The target is a hydrogenase maturation protease from the Terrabacteria group.

Target sequence: MKGAEERGQAGEQHEVAAPPLPRTLIAGVGYRNLRDLSAGNAVVDALLELAWPPGVEVEDLSYGPMDAIFRLREASFERLFVVGAVARPGRFPGEVYRRRWRYEPEPPEVVQGRVAEAVTGVISLDNLLVICAHFEALPPEVVVIEIEPEDDGWGEGFSPRVERAVERIAARFIAECGVRSAE

Starting minibinder sequence: MINFDDYDAVEKLLEELAEKFRDDPPVSNFFYKMLMHFRRARKSNDEEKIEIIVEFLELLLPVIQ

Backbone model:
Amino acid sequence: MKGAEERGQAGEQHEVAAPPLPRTLIAGVGYRNLRDLSAGNAVVDALLELAWPPGVEVEDLSYGPMDAIFRLREASFERLFVVGAVARPGRFPGEVYRRRWRYEPEPPEVVQGRVAEAVTGVISLDNLLVICAHFEALPPEVVVIEIEPEDDGWGEGFSPRVERAVERIAARFIAECGVRSAE
Amino acid sequence: MINFDDYDAVEKLLEELAEKFRDDPPVSNFFYKMLMHFRRARKSNDEEKIEIIVEFLELLLPVIQ
């Protein structure tokens, strides 16, 4: 294909085409033994079966907040997606809510409570994000993707609505960040 | 009280916390992981990590006693 020297003028613009995707982490958070509450883990598990372009990583961050802090501070991600099942008032099971997450600093005693919950080795999506933000570990863009759970009993498997939500979210990540079909 | 600028004392405290909670494996394991991070940060002279671990511990101590 002809380069910038061929047109010299306008060709420079086409040569600098669309910028590459921001350096991105797609993270899942959840509770693997609690059915619909494992939805974030399931999204990540499905995505880990795929090859991603350079600059896109997929990881289960359910392993604890201090390890997550160090992981995120050592990386230079520009964008973090966090996917998990989260029950919120007024939502219907299987509903998916996507929003830009913004840190609102909390009083020290509230942060202390969130840290204490994390010590149990089981941490909510909200606690993970607040703790990581408090320690200045989050990238400039953080997007949460919340799935309203229906069934949270012990065991494997998802309610049909949550299963469909997991599939749709995974498909959206593939389309938005994903593997190029053209070689 | 503990001097958080005394890193040998911090390591000893983390060892004691892991042992104190030996009957609660998730909690005990959390303190062992914190100790391992702290030792590695000391070995590599990573002052930023040390400060983060110390702040995390300072936030946690009042609410786990």

All structures and binding effects here are computational predictions, with no experimental measurement behind them.

## Round 1: Position 63

The first change is Val63→Arg, in the binder's third helix, where valine rests against the target's Ala116. The variant is expected to be a stronger binder and becomes the parent sequence. Arginine keeps the Ala116 contact, lies along the target's Gln112 and hydrogen-bonds to the backbone of its Glu109. The likely advantage is reach, since a long side chain can both cover surface and deliver a polar tip.

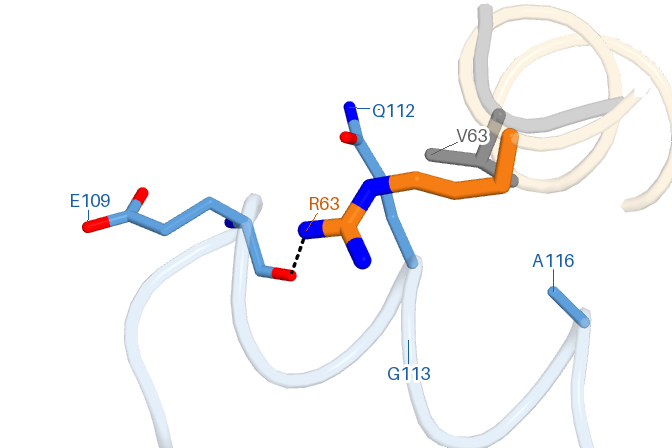
Val63→Arg near the target's Glu109, Gln112 and Ala116, with the old side chain gray, the new one orange and target residues blue. Here and below, any dashes link polar atoms that lie close in one sampled model; some don't hold up in repeat predictions, and the text doesn't count them.

## Round 2: Positions 30, 49 and 52

This round combines Phe30→Leu, Lys49→Arg and Ile52→Arg. Phe30, in the second helix, touches the target's Met66 and Val119. In the third helix, Lys49 meets the target's Phe70 and forms a salt bridge with Glu74, while Ile52 contacts Phe70, Arg73 and Phe135.

The result is a large predicted loss, and the parent stays. No reliable bound arrangement emerges. One suspect is Arg52, which would put a positive charge between aromatic rings and beside the target's own Arg73.

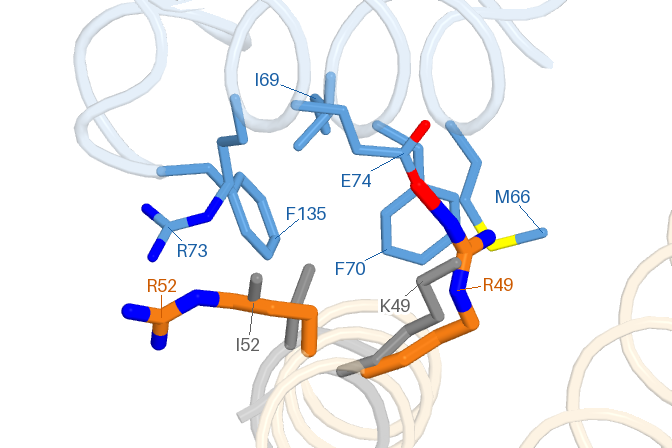
Ile52→Arg and Lys49→Arg, shown with the target's Phe70, Arg73, Glu74 and Phe135.

## Round 3: Positions 62 and 63

Pro62→Thr replaces a residue lying against the target's Gln112, and Arg63→Met replaces the hydrogen-bond donor to its Glu109. The pair underperforms in silico and is dropped. Threonine only grazes Gln112, and methionine retains the Gln112 and Ala116 contacts without the hydrogen bond. Either difference could contribute.

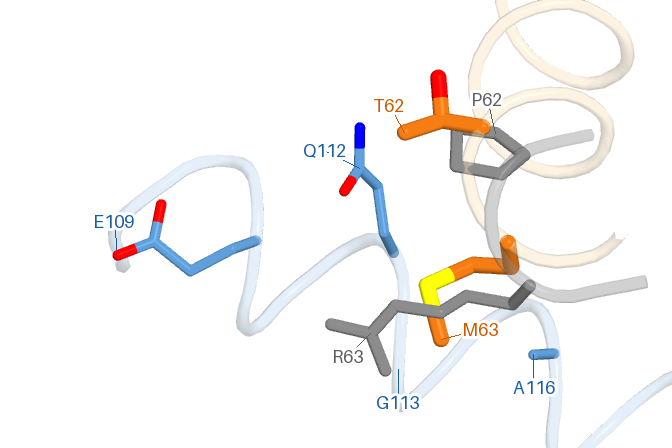
Arg63→Met and Pro62→Thr near the target's Glu109, Gln112 and Ala116.

## Round 4: Positions 30, 56 and 63

The changes are Phe30→Trp, Phe56→Tyr and Arg63→Ile. Phe30 touches the target's Met66 and Val119, and Arg63 bonds to its Glu109. Phe56 sits centrally among the target's nonpolar Pro65, Met66, Ile69, Val115, Val119 and Phe135.

This combination is predicted to diminish binding sharply and is not kept. Trp30 loses Met66, Tyr56 gives up Pro65 and Val119 while reaching Ile131, and Ile63 cannot supply the hydrogen bond. The cost cannot be assigned to any one change.

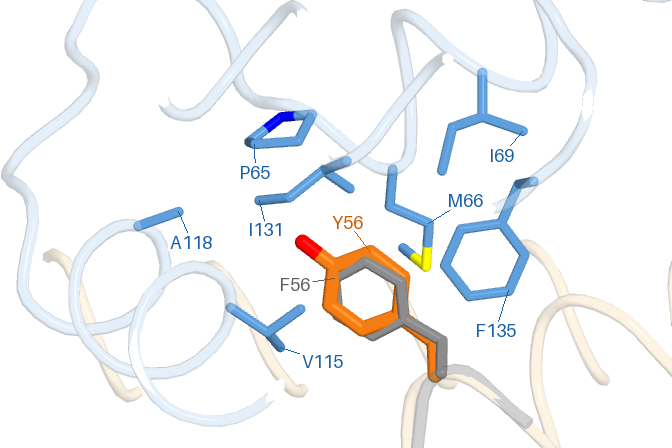
Phe56→Tyr among the target's Pro65, Met66, Ile69, Val115, Ile131 and Phe135.

## Round 5: Positions 48, 56 and 59

Glu48→His alters the salt-bridge partner of the target's Arg73. It comes with Phe56→Leu at the central aromatic position and Leu59→Ala, where leucine covers the target's Val111, Gln112, Val115 and Phe135.

A much weaker binder is expected, so the parent stands. The complex cannot be modelled with confidence. Shrinking neighboring hydrophobic side chains plausibly hollows out the interface, and removing the acid may add to the cost.

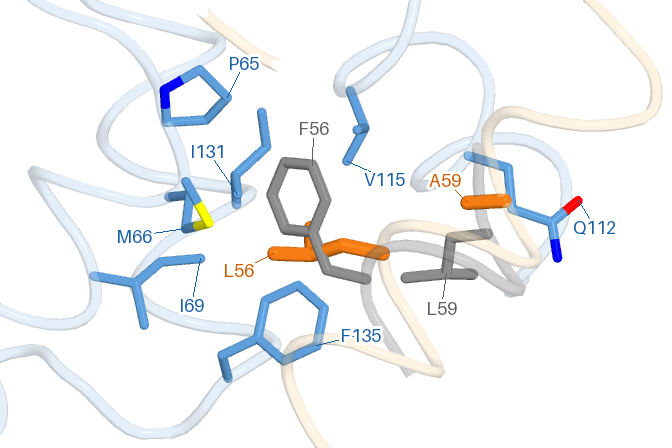
Phe56→Leu and Leu59→Ala with the target's Met66, Ile69, Gln112, Val115 and Phe135.

## Round 6: Positions 37, 48 and 55

His37→Phe, Glu48→Tyr and Glu55→Ser all act on polar contacts. His37 hydrogen-bonds to the target's Asp67 and touches Phe70, Glu48 pairs with Arg73, and Glu55 hydrogen-bonds to His134 while touching Phe135.

The variant underperforms badly in silico and is set aside. Phe37 lies against Met66, Asp67 and Phe70, Tyr48 finds no lasting partner, and Ser55 keeps only Phe135. The added nonpolar contact apparently cannot repay the combined loss of polar pairings.

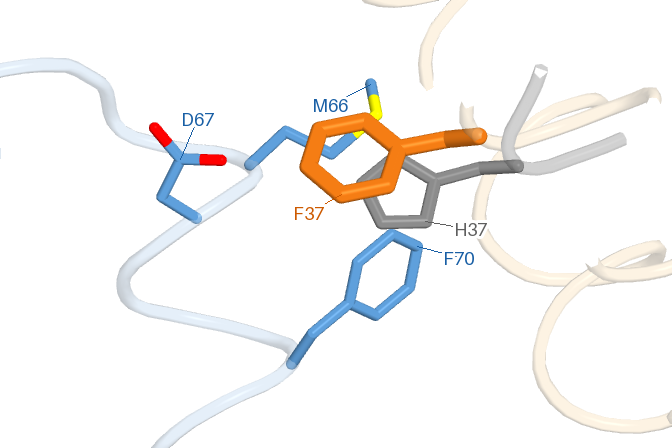
His37→Phe beside the target's Met66, Asp67 and Phe70.

## Round 7: Positions 33, 52 and 55

Next come Lys33→His, Ile52→Val and Glu55→Lys. In the parent, Lys33 forms a salt bridge with the target's Asp67, Ile52 contacts Phe70, Arg73 and Phe135, and Glu55 bonds to His134.

Together they give a predicted gain, and all are carried forward. His33 rests on Asp67 and hydrogen-bonds to it. Val52 keeps isoleucine's partners and adds Ile69, perhaps because a smaller residue lets the helix settle closer. Lys55 touches Phe135 without the His134 bond, which therefore seems dispensable. The individual contributions are not separated.

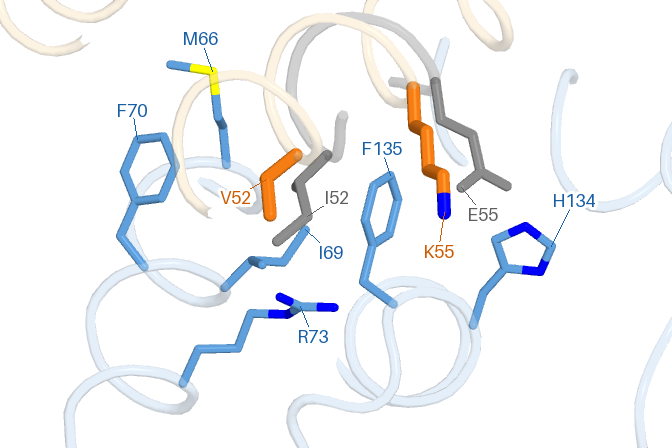
Ile52→Val and Glu55→Lys with the target's Ile69, Phe70, Arg73, His134 and Phe135.

## Round 8: Position 59

Leu59→Asn is made alone, at the leucine covering the target's Val111, Gln112, Val115 and Phe135. It is predicted to diminish binding, so leucine stays. Asparagine holds only Val115, although the binder's Lys55 gains a hydrogen bond to the backbone of the target's His134. A polar amide is probably a poor match for this largely oily patch.

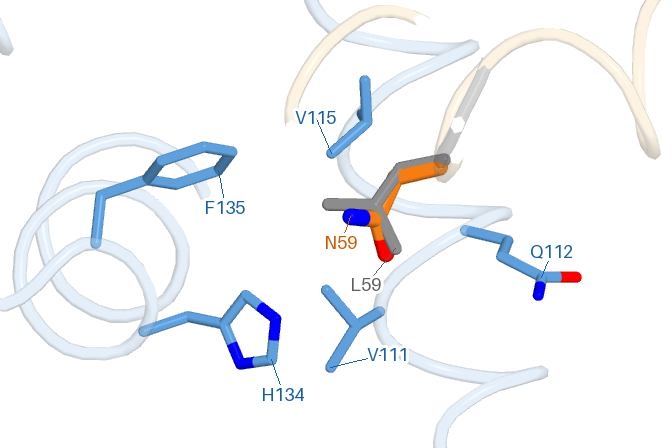
Leu59→Asn near the target's Val111, Gln112, Val115 and Phe135.

## Round 9: Position 63

Arg63→His exchanges the side chain that runs past the target's Gln112 and Ala116 to Glu109. A predicted loss follows, and arginine is retained. Histidine still touches Gln112 and Ala116 but makes no bond to Glu109. The binder's Leu59 and Pro62 also part from the target's Val111 and Gln112, respectively, suggesting that arginine helps seat this end of the helix.

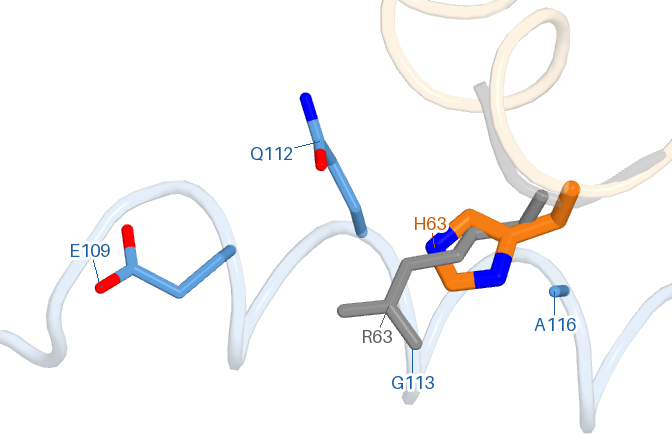
Arg63→His with the target's Glu109, Gln112 and Ala116.

## Round 10: Positions 49 and 52

Lys49→Met is paired with the reversion Val52→Ile. Lysine meets the target's Phe70 and Glu74, and valine its Ile69, Phe70, Arg73 and Phe135. The variant is expected to be a weaker binder and goes no further. Methionine keeps Phe70 but cannot form the salt bridge, while isoleucine loses Ile69. Charge at 49, fit at 52 or both may be responsible.

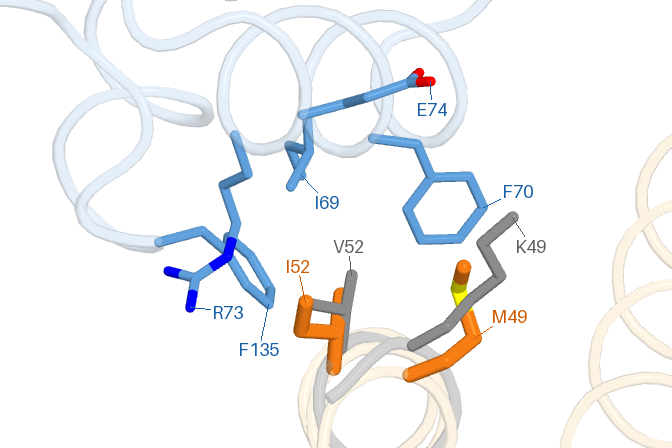
Val52→Ile and Lys49→Met beside the target's Ile69, Phe70, Arg73 and Glu74.

## Round 11: Positions 27, 59 and 60

This round joins Val27→Thr, Leu59→Phe and Leu60→Tyr. Val27 touches the target's Thr120, Leu59 covers the patch around Val111, and Leu60 lies on Val115, Ala116 and Val119.

The predicted loss is large, leaving the parent in place. Thr27 makes only faint contact, and Tyr60 keeps leucine's partners. Phe59 spreads to Pro108 and His134 and gains a backbone hydrogen bond to Gln112, but leaves Val115. The binder's Val52 and Lys55 both lose the target's Phe135, so the extra bulk may be displacing the helix.

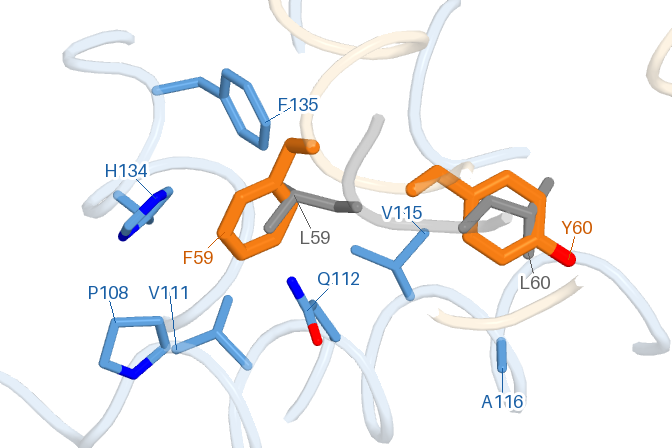
Leu59→Phe and Leu60→Tyr with the target's Pro108, Val111, Val115, Ala116, His134 and Phe135.

## Round 12: Positions 49 and 56

Lys49→Arg and Phe56→Tyr return, this time together. Lys49 contacts the target's Phe70 and Glu74, and Phe56 occupies the nonpolar center around Met66 and Val115.

The pair outperforms the parent in silico and becomes the new parent sequence. Arg49 preserves the Phe70 contact and the salt bridge. Tyr56 keeps phenylalanine's partners except Val119, which the binder's Val27 now touches. The binder's Asp46 also comes near the like-charged Glu74, so the contacts do not readily explain the gain. The earlier predicted losses involving these changes may reflect their companions or the different parent.

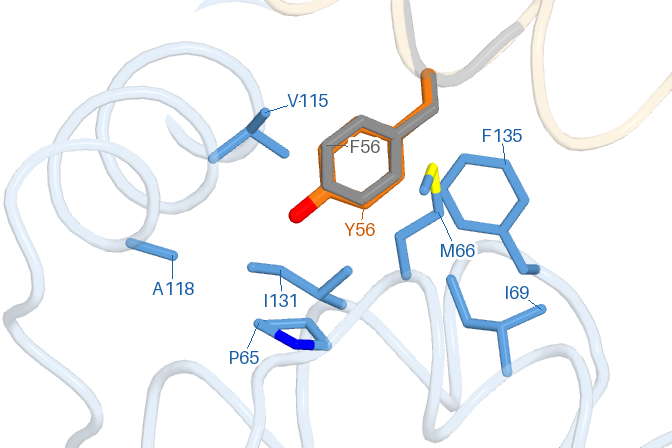
Phe56→Tyr surrounded by the target's Pro65, Met66, Ile69, Val115 and Phe135.

## Round 13: Position 30

Phe30→Pro replaces a ring that now touches the target's Val119. The variant underperforms in silico and is discarded. Proline still reaches Val119, but the binder's Val27 no longer does. Proline lacks a backbone amide hydrogen and may distort the second helix.

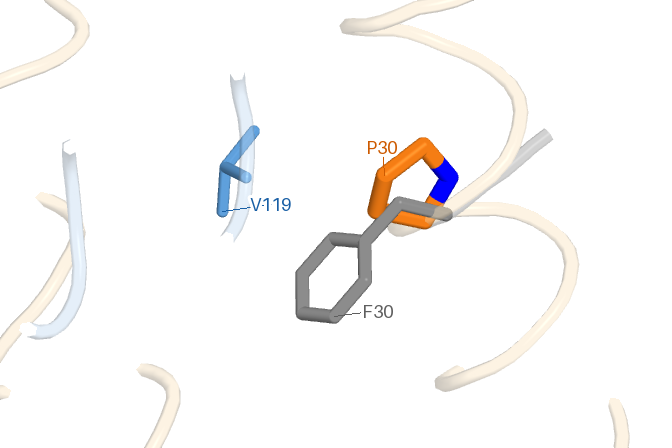
Phe30→Pro next to the target's Val119.

## Round 14: Positions 37, 63 and 64

The changes are His37→Leu, Arg63→Tyr and Ile64→Val. His37 bonds to the target's Asp67 and Arg63 to its Glu109, while Ile64 has no persistent target contact.

The set is predicted to diminish binding and is not adopted. Leu37 touches Met66 and Phe70 but forfeits the Asp67 bond, and Val64 stays off the interface. Tyr63 does bond to the Glu109 backbone, yet the binder's Leu59 and Pro62 lose the same contacts as with His63. That hydrogen bond alone may not reproduce arginine's effect.

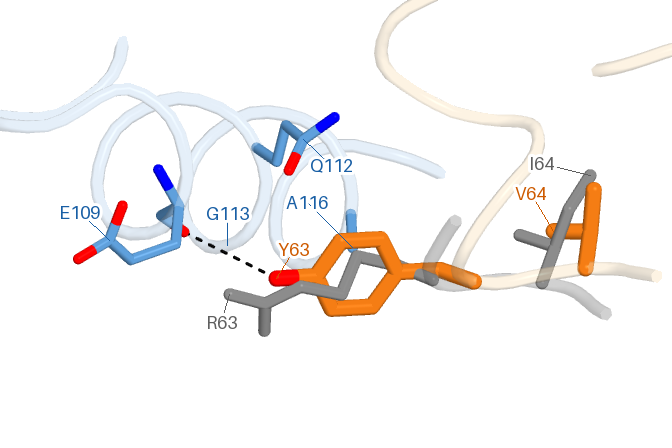
Arg63→Tyr and Ile64→Val, with the target's Glu109, Gln112, Gly113 and Ala116.

## Round 15: Positions 49, 55 and 60

Arg49→His, Lys55→Ile and Leu60→Tyr are combined. Arg49 meets the target's Phe70 and Glu74, Lys55 its Phe135, and Leu60 its Val115, Ala116 and Val119.

Predicted binding is essentially unchanged, and the parent is kept. His49 retains only Phe70, Ile55 stays on Phe135, and Tyr60 loses Val115. The binder's Arg63 also loses its Glu109 bond. In possible compensation, the binder's Asp46 no longer crowds Glu74, and its Val27, Phe30 and Phe31 add contacts with the target's Thr120, Met66 and Val119, respectively.

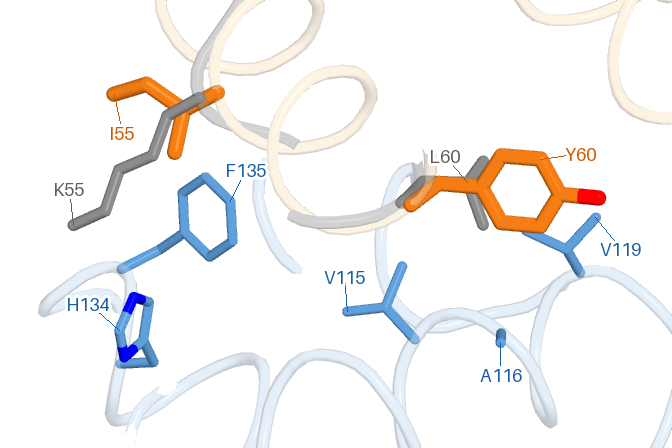
Leu60→Tyr and Lys55→Ile near the target's Val115, Ala116, Val119 and Phe135.

## The resulting design

The best design comes from round 12 and carries Lys33→His, Lys49→Arg, Ile52→Val, Glu55→Lys, Phe56→Tyr and Val63→Arg. It is expected to be a far stronger binder than the starting sequence, with a confidently modelled interface.

Final sequence: MINFDDYDAVEKLLEELAEKFRDDPPVSNFFYHMLMHFRRARKSNDEERIEVIVKYLELLLPRIQ

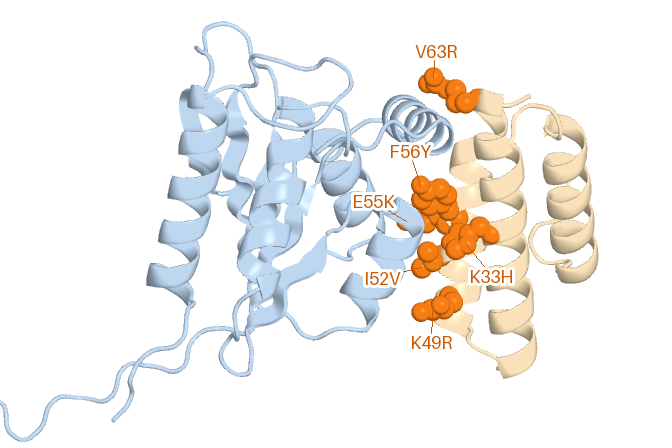
The whole final complex, with the target pale blue, the binder pale orange and side chains that differ from the start as orange spheres.

The predictions favor a well-fitted hydrophobic center on the binder's third helix: compact valine at 52 against the target's Ile69 and Phe70, an aromatic ring at 56 among Met66, Val115 and Phe135, and leucine at 59 beside Val111. Leucine at 60 and phenylalanine at 30 cover the target's Val119. Binder positions 55 and 60 appear to allow some variation.

Around this center, the favored design has histidines at 33 and 37 bonding to the target's Asp67 and a basic residue at 49 facing Glu74, although that salt bridge seems replaceable. Arginine at 63, reaching the target's Glu109 backbone, is the only change with a predicted gain on its own.

The predictions argue against asparagine at binder position 59, proline at 30 and histidine at 63. Less certainly, because the evidence comes from combined changes, they discourage arginine at 52, shrinking 56 and 59, enlarging 59, and nonpolar replacements at 37.